# A nanobody against an acidic face of a C-type lectin domain

This site poses a problem of charge. Aspartates and glutamates crowd a helix and the neighboring loops, and a binder that covers them must replace the water they lose with salt bridges or hydrogen bonds, while also accommodating the aromatic and aliphatic side chains nearby. The target is a C-type lectin domain-containing protein from Eupercaria, and the sequence shown may be a single domain of it. All structures and binding outcomes here are predictions, with no measured affinities behind them.

Target sequence: MSGAQIYIGNSRQNNGTANPLRRTIQNFLKNVFNYYVFNTTVSGRYITVFLPEVKNLILCEVMIFGTIKESSFELVKENKTWEDALYYCRDRGMDLASIVDEDTQVWAELEAQKADTPFVWLGLRYTCTLGFWFWVDDQRLEFSRWAPNNKTEKCDMSVAMDRQEDHLWYSKLDDKMFNFICAK

Starting nanobody: QVQLVESGGALVQPGGSLRLSCAASGFTFSDYRIRWYRQAPGKEREWVAGIGSDSDTISYEDSVEGRFTISRDDARNTVYLQMNSLKPEDTAVYYCTKGSFGGEDFDFERYWGQGTQVTVSS

Predicted starting complex, target first:
Amino acid sequence: MSGAQIYIGNSRQNNGTANPLRRTIQNFLKNVFNYYVFNTTVSGRYITVFLPEVKNLILCEVMIFGTIKESSFELVKENKTWEDALYYCRDRGMDLASIVDEDTQVWAELEAQKADTPFVWLGLRYTCTLGFWFWVDDQRLEFSRWAPNNKTEKCDMSVAMDRQEDHLWYSKLDDKMFNFICAK
Amino acid sequence: QVQLVESGGALVQPGGSLRLSCAASGFTFSDYRIRWYRQAPGKEREWVAGIGSDSDTISYEDSVEGRFTISRDDARNTVYLQMNSLKPEDTAVYYCTKGSFGGEDFDFERYWGQGTQVTVSS
């Protein structure tokens, strides 16, 4: 166990080692509990223990203490235009989902997998009068997962996430009928 | 005040045609996407067609594509819906509504007219 690495994050890539390295185990003691406490808040859906040596990794008991965080994202399995989807969310005190980092991207992917349509609407839209993309809930647009050659900058373009595979972002005419993700 | 007034609804036989009109006032009509919706008895209002401010962004719901044609006349502040090859399932009250301007003008209420009744029956 000494030299084993603890990764915690939301990615499945590289069997979990694409997530942030949170701890390298030092001075592991056999047959007693070894405690690893994090001084800052650490969150993630996947916890990976990786031993980078040619040795057997043997775990007898692993205990994880913390709080369970539920997603603020809710898939709505109704086919609506982008504007109808926006008003559906807002009538219920929510907004169309914004994706501001890898963590929120993974939560959106988990909801999108449940969809009945090949794409799901997000709260991202192009303003053709001002010439930029924006989240309808005013979140900063720095993170993105655009599909190659699928960022069409014209009036009436909004953004949908692919339900499958890489869950990339596609610009679509806003009258397309998709399921959608609301967020609180 | 924003106003949208639908007209042209009638009783027609299956296979017939109608042309609906939507006269708009109270906003700069040429700046906005206009949409047609319909509501059959006992069903939710559903989107039918939309036309963008530049008239080159036109879209239809799958069941009406090829049969319905949306158009606009900005000089008259009017949107039209030409409905051909009408079927009994097209029976509904038809509404037009103002869409967003440039993607950023979202208020909490949509502006609906009174609607115009289309009935397709033998």

Numbering runs sequentially along each chain and follows no antibody scheme. In the starting model, the binder's CDR1 residues Arg33 and Arg35 both form salt bridges with target Asp174 and Asp175. Arg33 also pairs with target Asp156, and Arg35 with target Glu83. Framework, CDR2 and CDR3 contacts surround this charged center. Each candidate is built on the best design so far and compared with it.

## The CDR3 glycines and the CDR2 flank

G103I, in CDR3, leaves predicted affinity about the same. The binder's Gly103 has no stable partner, whereas isoleucine rests against target Phe134. The nonpolar pairing is chemically reasonable but brings no clear gain, and the starting design stays.

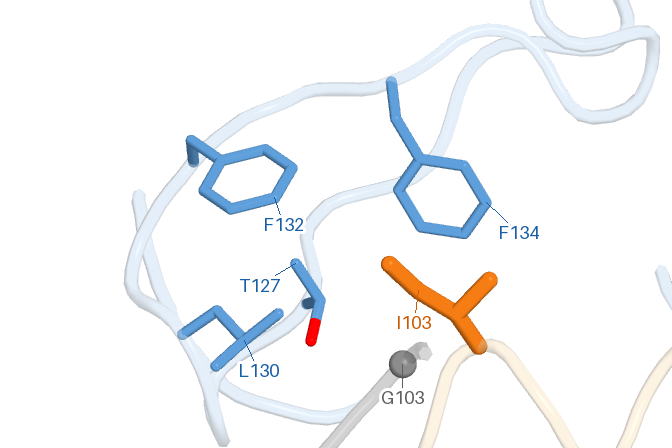
G103I near target Thr127, Leu130, Phe132 and Phe134, with the old binder laid onto the new pose; the old side chain is gray, the new one orange and the target's residues blue. Here and below, any dashes link polar atoms that lie close in one sampled model; the text counts only contacts that most of the models share.

Combining T57I and S59K in CDR2 with F106S in CDR3 is strongly disfavored by the calculation. Beforehand, binder Thr57 lies against target Leu173, Ser59 hydrogen-bonds to target Asp175, and Phe106 grazes target Arg90 and Phe134. Afterward, the model cannot place the binder reliably. Lysine may be too long for the spot beside Asp175 despite its suitable charge, but any of the changes could be responsible.

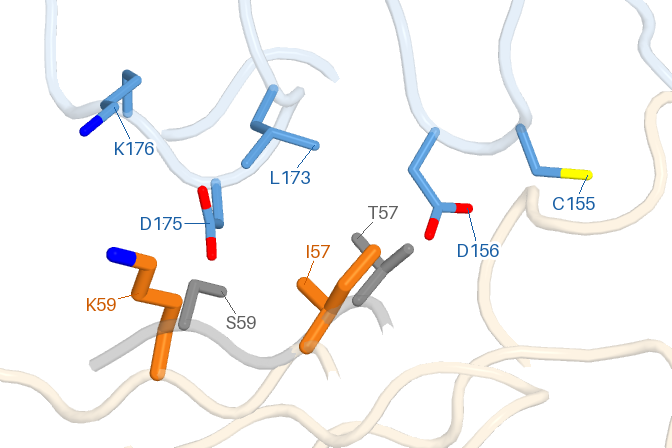
T57I and S59K beside target Asp156, Leu173, Asp175 and Lys176.

With G102M, in CDR3, computed binding goes down sharply. The backbone of binder Gly102 hydrogen-bonds to target Thr127 and to the backbone of target Cys128, and the methionine variant has no dependable bound arrangement. Such a close approach of main chains probably relies on glycine's small size or its unusual backbone angles.

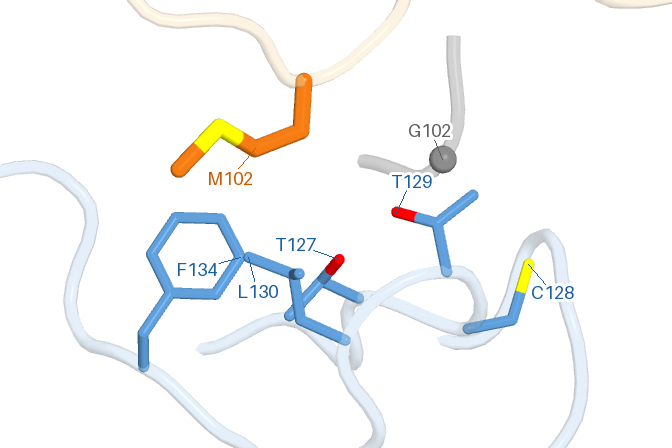
G102M laid onto the earlier design's pose, with target Thr127, Cys128, Thr129, Leu130 and Phe134.

## The acidic cluster and the Phe134 edge

The CDR1 change R35Y comes out far behind in the prediction. Binder Arg35 bridges target Glu83, Asp174 and Asp175, and with tyrosine there no convincing complex emerges. A neutral ring can donate a hydrogen bond from its hydroxyl, but it presumably cannot compensate for covering so much negative charge.

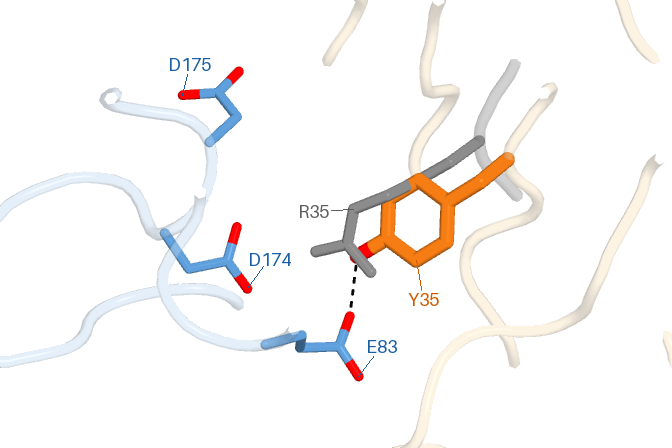
R35Y with target Glu83, Asp174 and Asp175.

F106G, in CDR3, makes the nanobody much less likely to bind, by the model. Binder Phe106 only brushes target Arg90 and Phe134, yet removing its side chain leaves the whole placement uncertain. Those light contacts do not explain so large a loss. Another glycine may make an already glycine-rich loop too flexible.

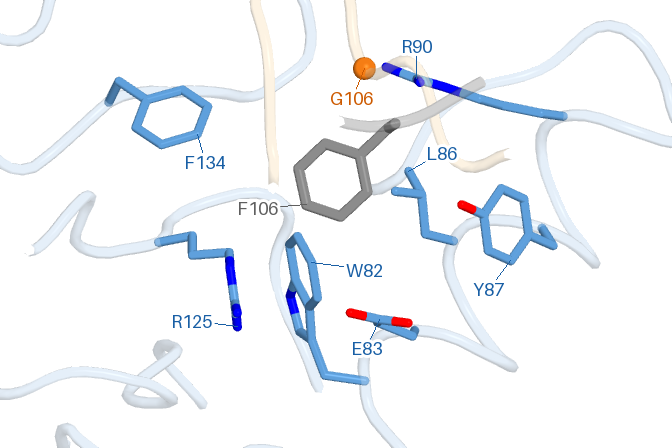
F106G laid onto the earlier design's pose, near target Leu86, Tyr87, Arg90 and Phe134.

For R33Y and R35E in CDR1 together with R110G in CDR3, predicted affinity is far lower. The binder gives up both arginines facing target Asp174 and Asp175, along with Arg110, which pairs with target Asp84 and leans on target Tyr87. No trustworthy binding mode remains. Lost attraction and repulsion from the new glutamate are likely causes, though their shares cannot be separated.

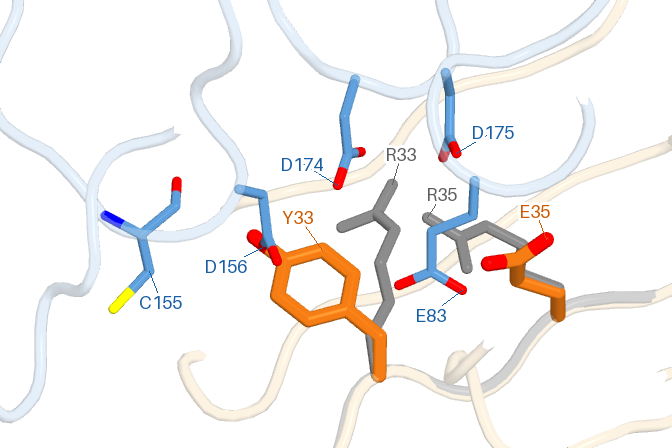
R33Y and R35E laid onto the earlier design's pose, with target Glu83, Asp156, Asp174 and Asp175.

F106L comes out level with the starting design in the prediction. Leucine settles against target Phe134, which the binder's phenylalanine only skims. Set beside the glycine result, this suggests that position 106 benefits from a substantial side chain but does not need a ring. The change is not kept.

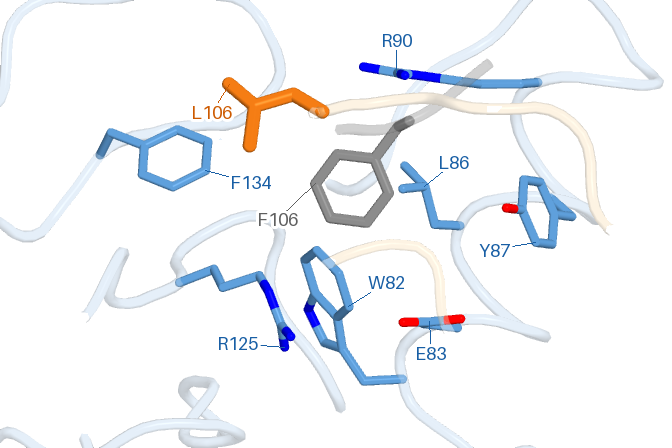
F106L among target Trp82, Leu86, Tyr87, Arg90 and Phe134.

## Around the target's Asp156 and Asp138 loops

A candidate with G50A and D56G in CDR2 and F101Y in CDR3 is heavily disfavored by the calculation. Binder Gly50 makes marginal contact with target Asp175, while binder Asp56 and Phe101 have no consistent partners. The variant's position on the target is unresolved, and the contacts offer little explanation. Crowding at position 50 or an altered loop shape is possible.

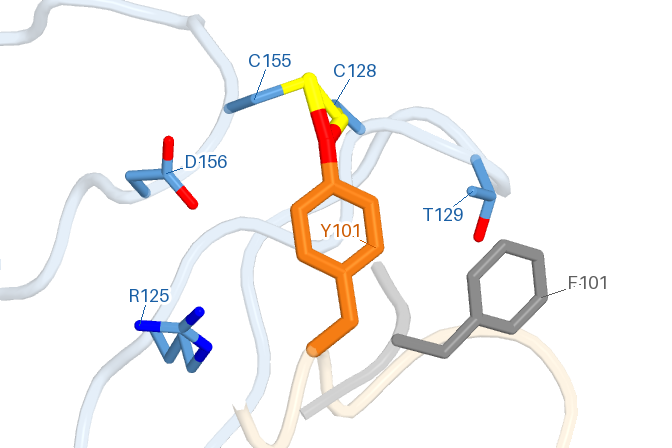
F101Y with target Arg125, Cys128, Thr129, Cys155 and Asp156.

With R33K in CDR1, S53K in CDR2 and F106R in CDR3, computed binding goes up greatly. Binder Lys33 keeps the salt bridges to target Asp174 and Asp175 and still lies against target Asp156, though that salt bridge is gone. Binder Lys53 just reaches target Thr129, Cys155 and Asp156, where serine has no lasting contact. Binder Arg106 trades phenylalanine's glancing contacts for a salt bridge with target Asp138.

The new ion pair and the added positive charge plausibly suit this acidic surface, but no change is tested alone. All three are carried forward in the best design so far.

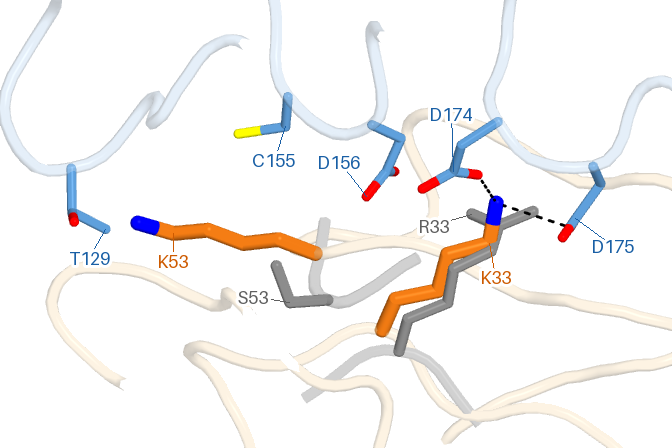
R33K and S53K near target Thr129, Cys155, Asp156, Asp174 and Asp175.

## CDR3 along the Glu83–Arg90 helix

S100E, in CDR3, comes out behind in the prediction. Binder Ser100 hydrogen-bonds to target Glu83 and Tyr87, and its backbone also bonds to Glu83. Glutamate instead puts a negative charge next to that carboxylate, a likely source of repulsion. Elsewhere, binder Phe101 loses contact with target Leu86, while binder Arg110 gains a salt bridge to Glu83 and binder Ser59 settles against target Asp175. Those gains evidently do not compensate.

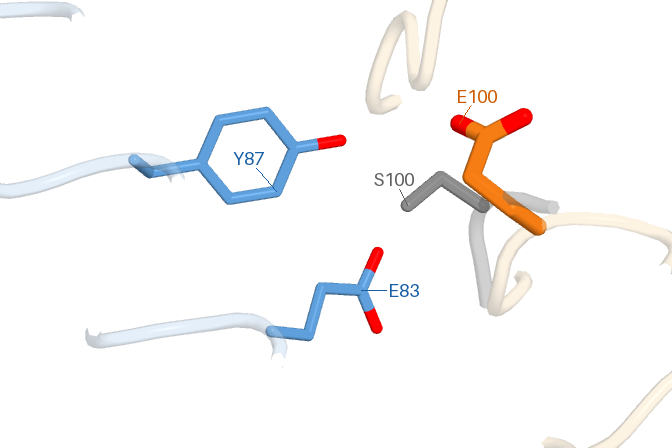
S100E beside target Glu83 and Tyr87.

Predicted affinity is higher with F108L, also in CDR3. Binder Phe108 rests on target Leu86 and Arg90, and leucine gives up those contacts while keeping the backbone hydrogen bond to target Tyr87. Binder Arg35 now fits against target Glu83, and binder Glu104 parts from target Leu130. The local contacts do not account for the gain, although a smaller side chain may let the charged center seat better. Leu108 joins the best design so far.

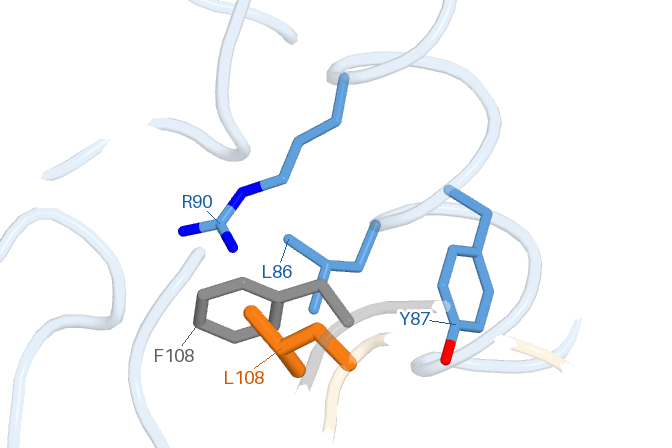
F108L with target Leu86, Tyr87 and Arg90.

The CDR3 combination of S100E, G103I and D107I is far less likely to bind, by the model. Binder Glu100 retains the backbone bond to target Glu83 but lacks serine's side-chain bonds. Binder Ile103 loses glycine's faint contact with target Thr129, and position 107 goes from brushing target Tyr87 to brushing target Arg90. Binder Arg35 also loses its close fit against Glu83. S100E probably contributes, given its earlier result, and neither isoleucine finds a nonpolar surface to cover.

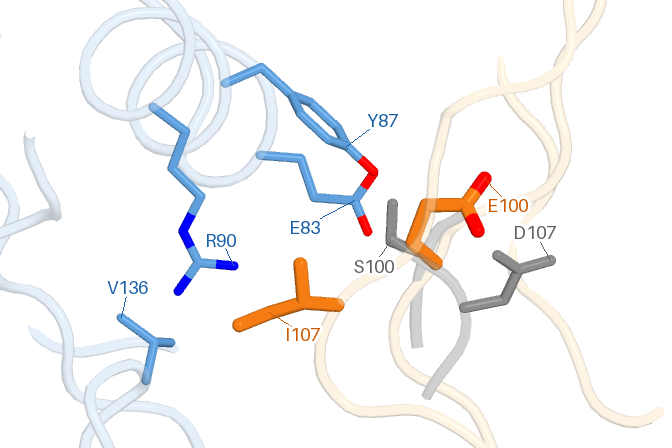
S100E and D107I near target Glu83, Tyr87, Arg90 and Val136.

## The rim near Asp138 and Tyr87

G52L and S59N in CDR2, made with R106Y in CDR3, send computed binding steeply down. In the best design so far, binder Gly52 sits at the fringe of target Asp156, and binder Ser59 hydrogen-bonds to target Asp175. Binder Arg106 engages target Asp138 and the backbone of target Val136, despite the like charge of target Arg90 nearby. The variant cannot be positioned with any certainty. Tyrosine cannot form that salt bridge, but the larger CDR2 side chains could matter as much.

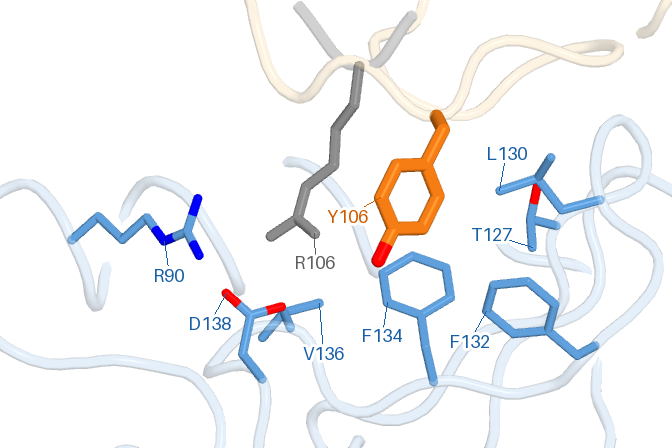
R106Y with target Arg90, Phe134, Val136 and Asp138.

The calculation strongly disfavors E109Y, in CDR3. Binder Glu109 is only in light contact with target Tyr87, and tyrosine finds no regular partner. Binder Arg35 again ceases to lie snugly against target Glu83. The effect may be indirect, through loop shape, since the local contacts explain little. Removing a negative charge does not automatically help against an acidic target.

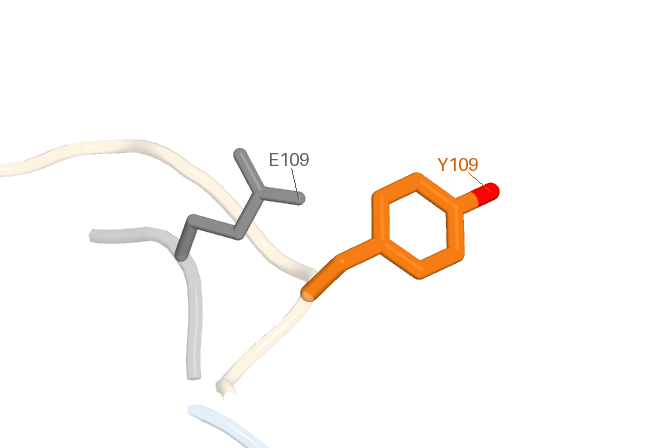
E109Y, with no target residue close enough to be drawn.

Together, G103I, D107I and E109Y come out far behind in the prediction. Binder position 103 loses its slight contact with target Thr129, while positions 107 and 109 merely graze target Tyr87 both before and after. E109Y could be enough to explain the loss, so the role of the isoleucines remains open.

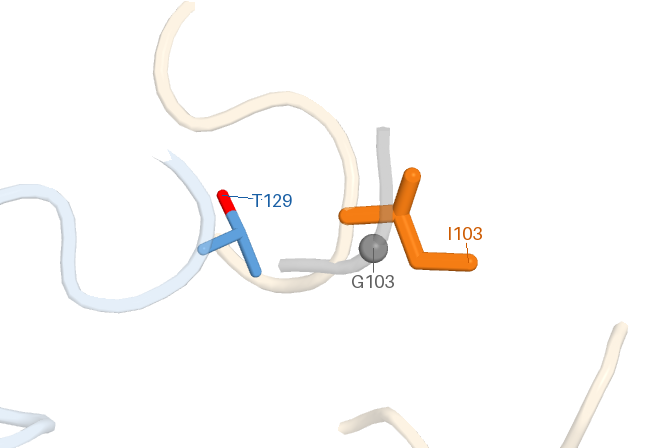
G103I beside target Thr129.

## The whole interface

The best design overall carries R33K, S53K, F106R and F108L. Its predicted affinity is far higher than that of the starting nanobody, and its interface is modelled with confidence.

Final nanobody: QVQLVESGGALVQPGGSLRLSCAASGFTFSDYKIRWYRQAPGKEREWVAGIGKDSDTISYEDSVEGRFTISRDDARNTVYLQMNSLKPEDTAVYYCTKGSFGGEDRDLERYWGQGTQVTVSS

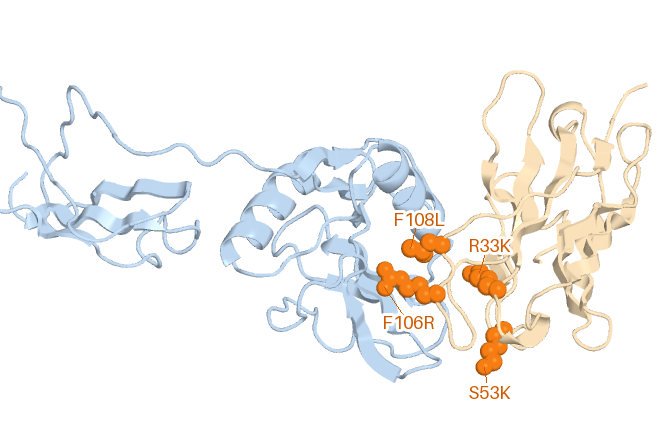
The final complex, with the target pale blue, the binder pale orange and side chains that differ from the start as orange spheres.

The predictions favor positive charges placed where they can reach particular carboxylates. On the binder, that means lysine or arginine at 33 and arginine at 35 for target Asp174 and Asp175, with Arg35 also holding target Glu83. Arg106 serves target Asp138, and Arg110 serves target Asp84.

Around those charges, the favored design uses hydroxyl side chains as hydrogen-bond partners: binder Tyr37, Thr57, Ser59 and Ser100 meet target Asp84, Asp156, Asp175 and Glu83, respectively. Aromatic contact comes from framework Trp47, over target Thr81, Asp175 and Met177, and from binder Phe101, which now nestles among target Trp82, Glu83, Leu86, Arg125 and Phe134. In CDR3, the predictions also favor glycine at 102, leucine over phenylalanine at 108, and glutamate over tyrosine at 109.

They disfavor removing the binder's positive charge at 35, placing an acid at 100, adding bulk at 102 and reducing 106 to glycine. Extra hydrophobic side chains on the CDR3 rim bring no predicted gain, and residues there with little target contact should not be assumed free to change.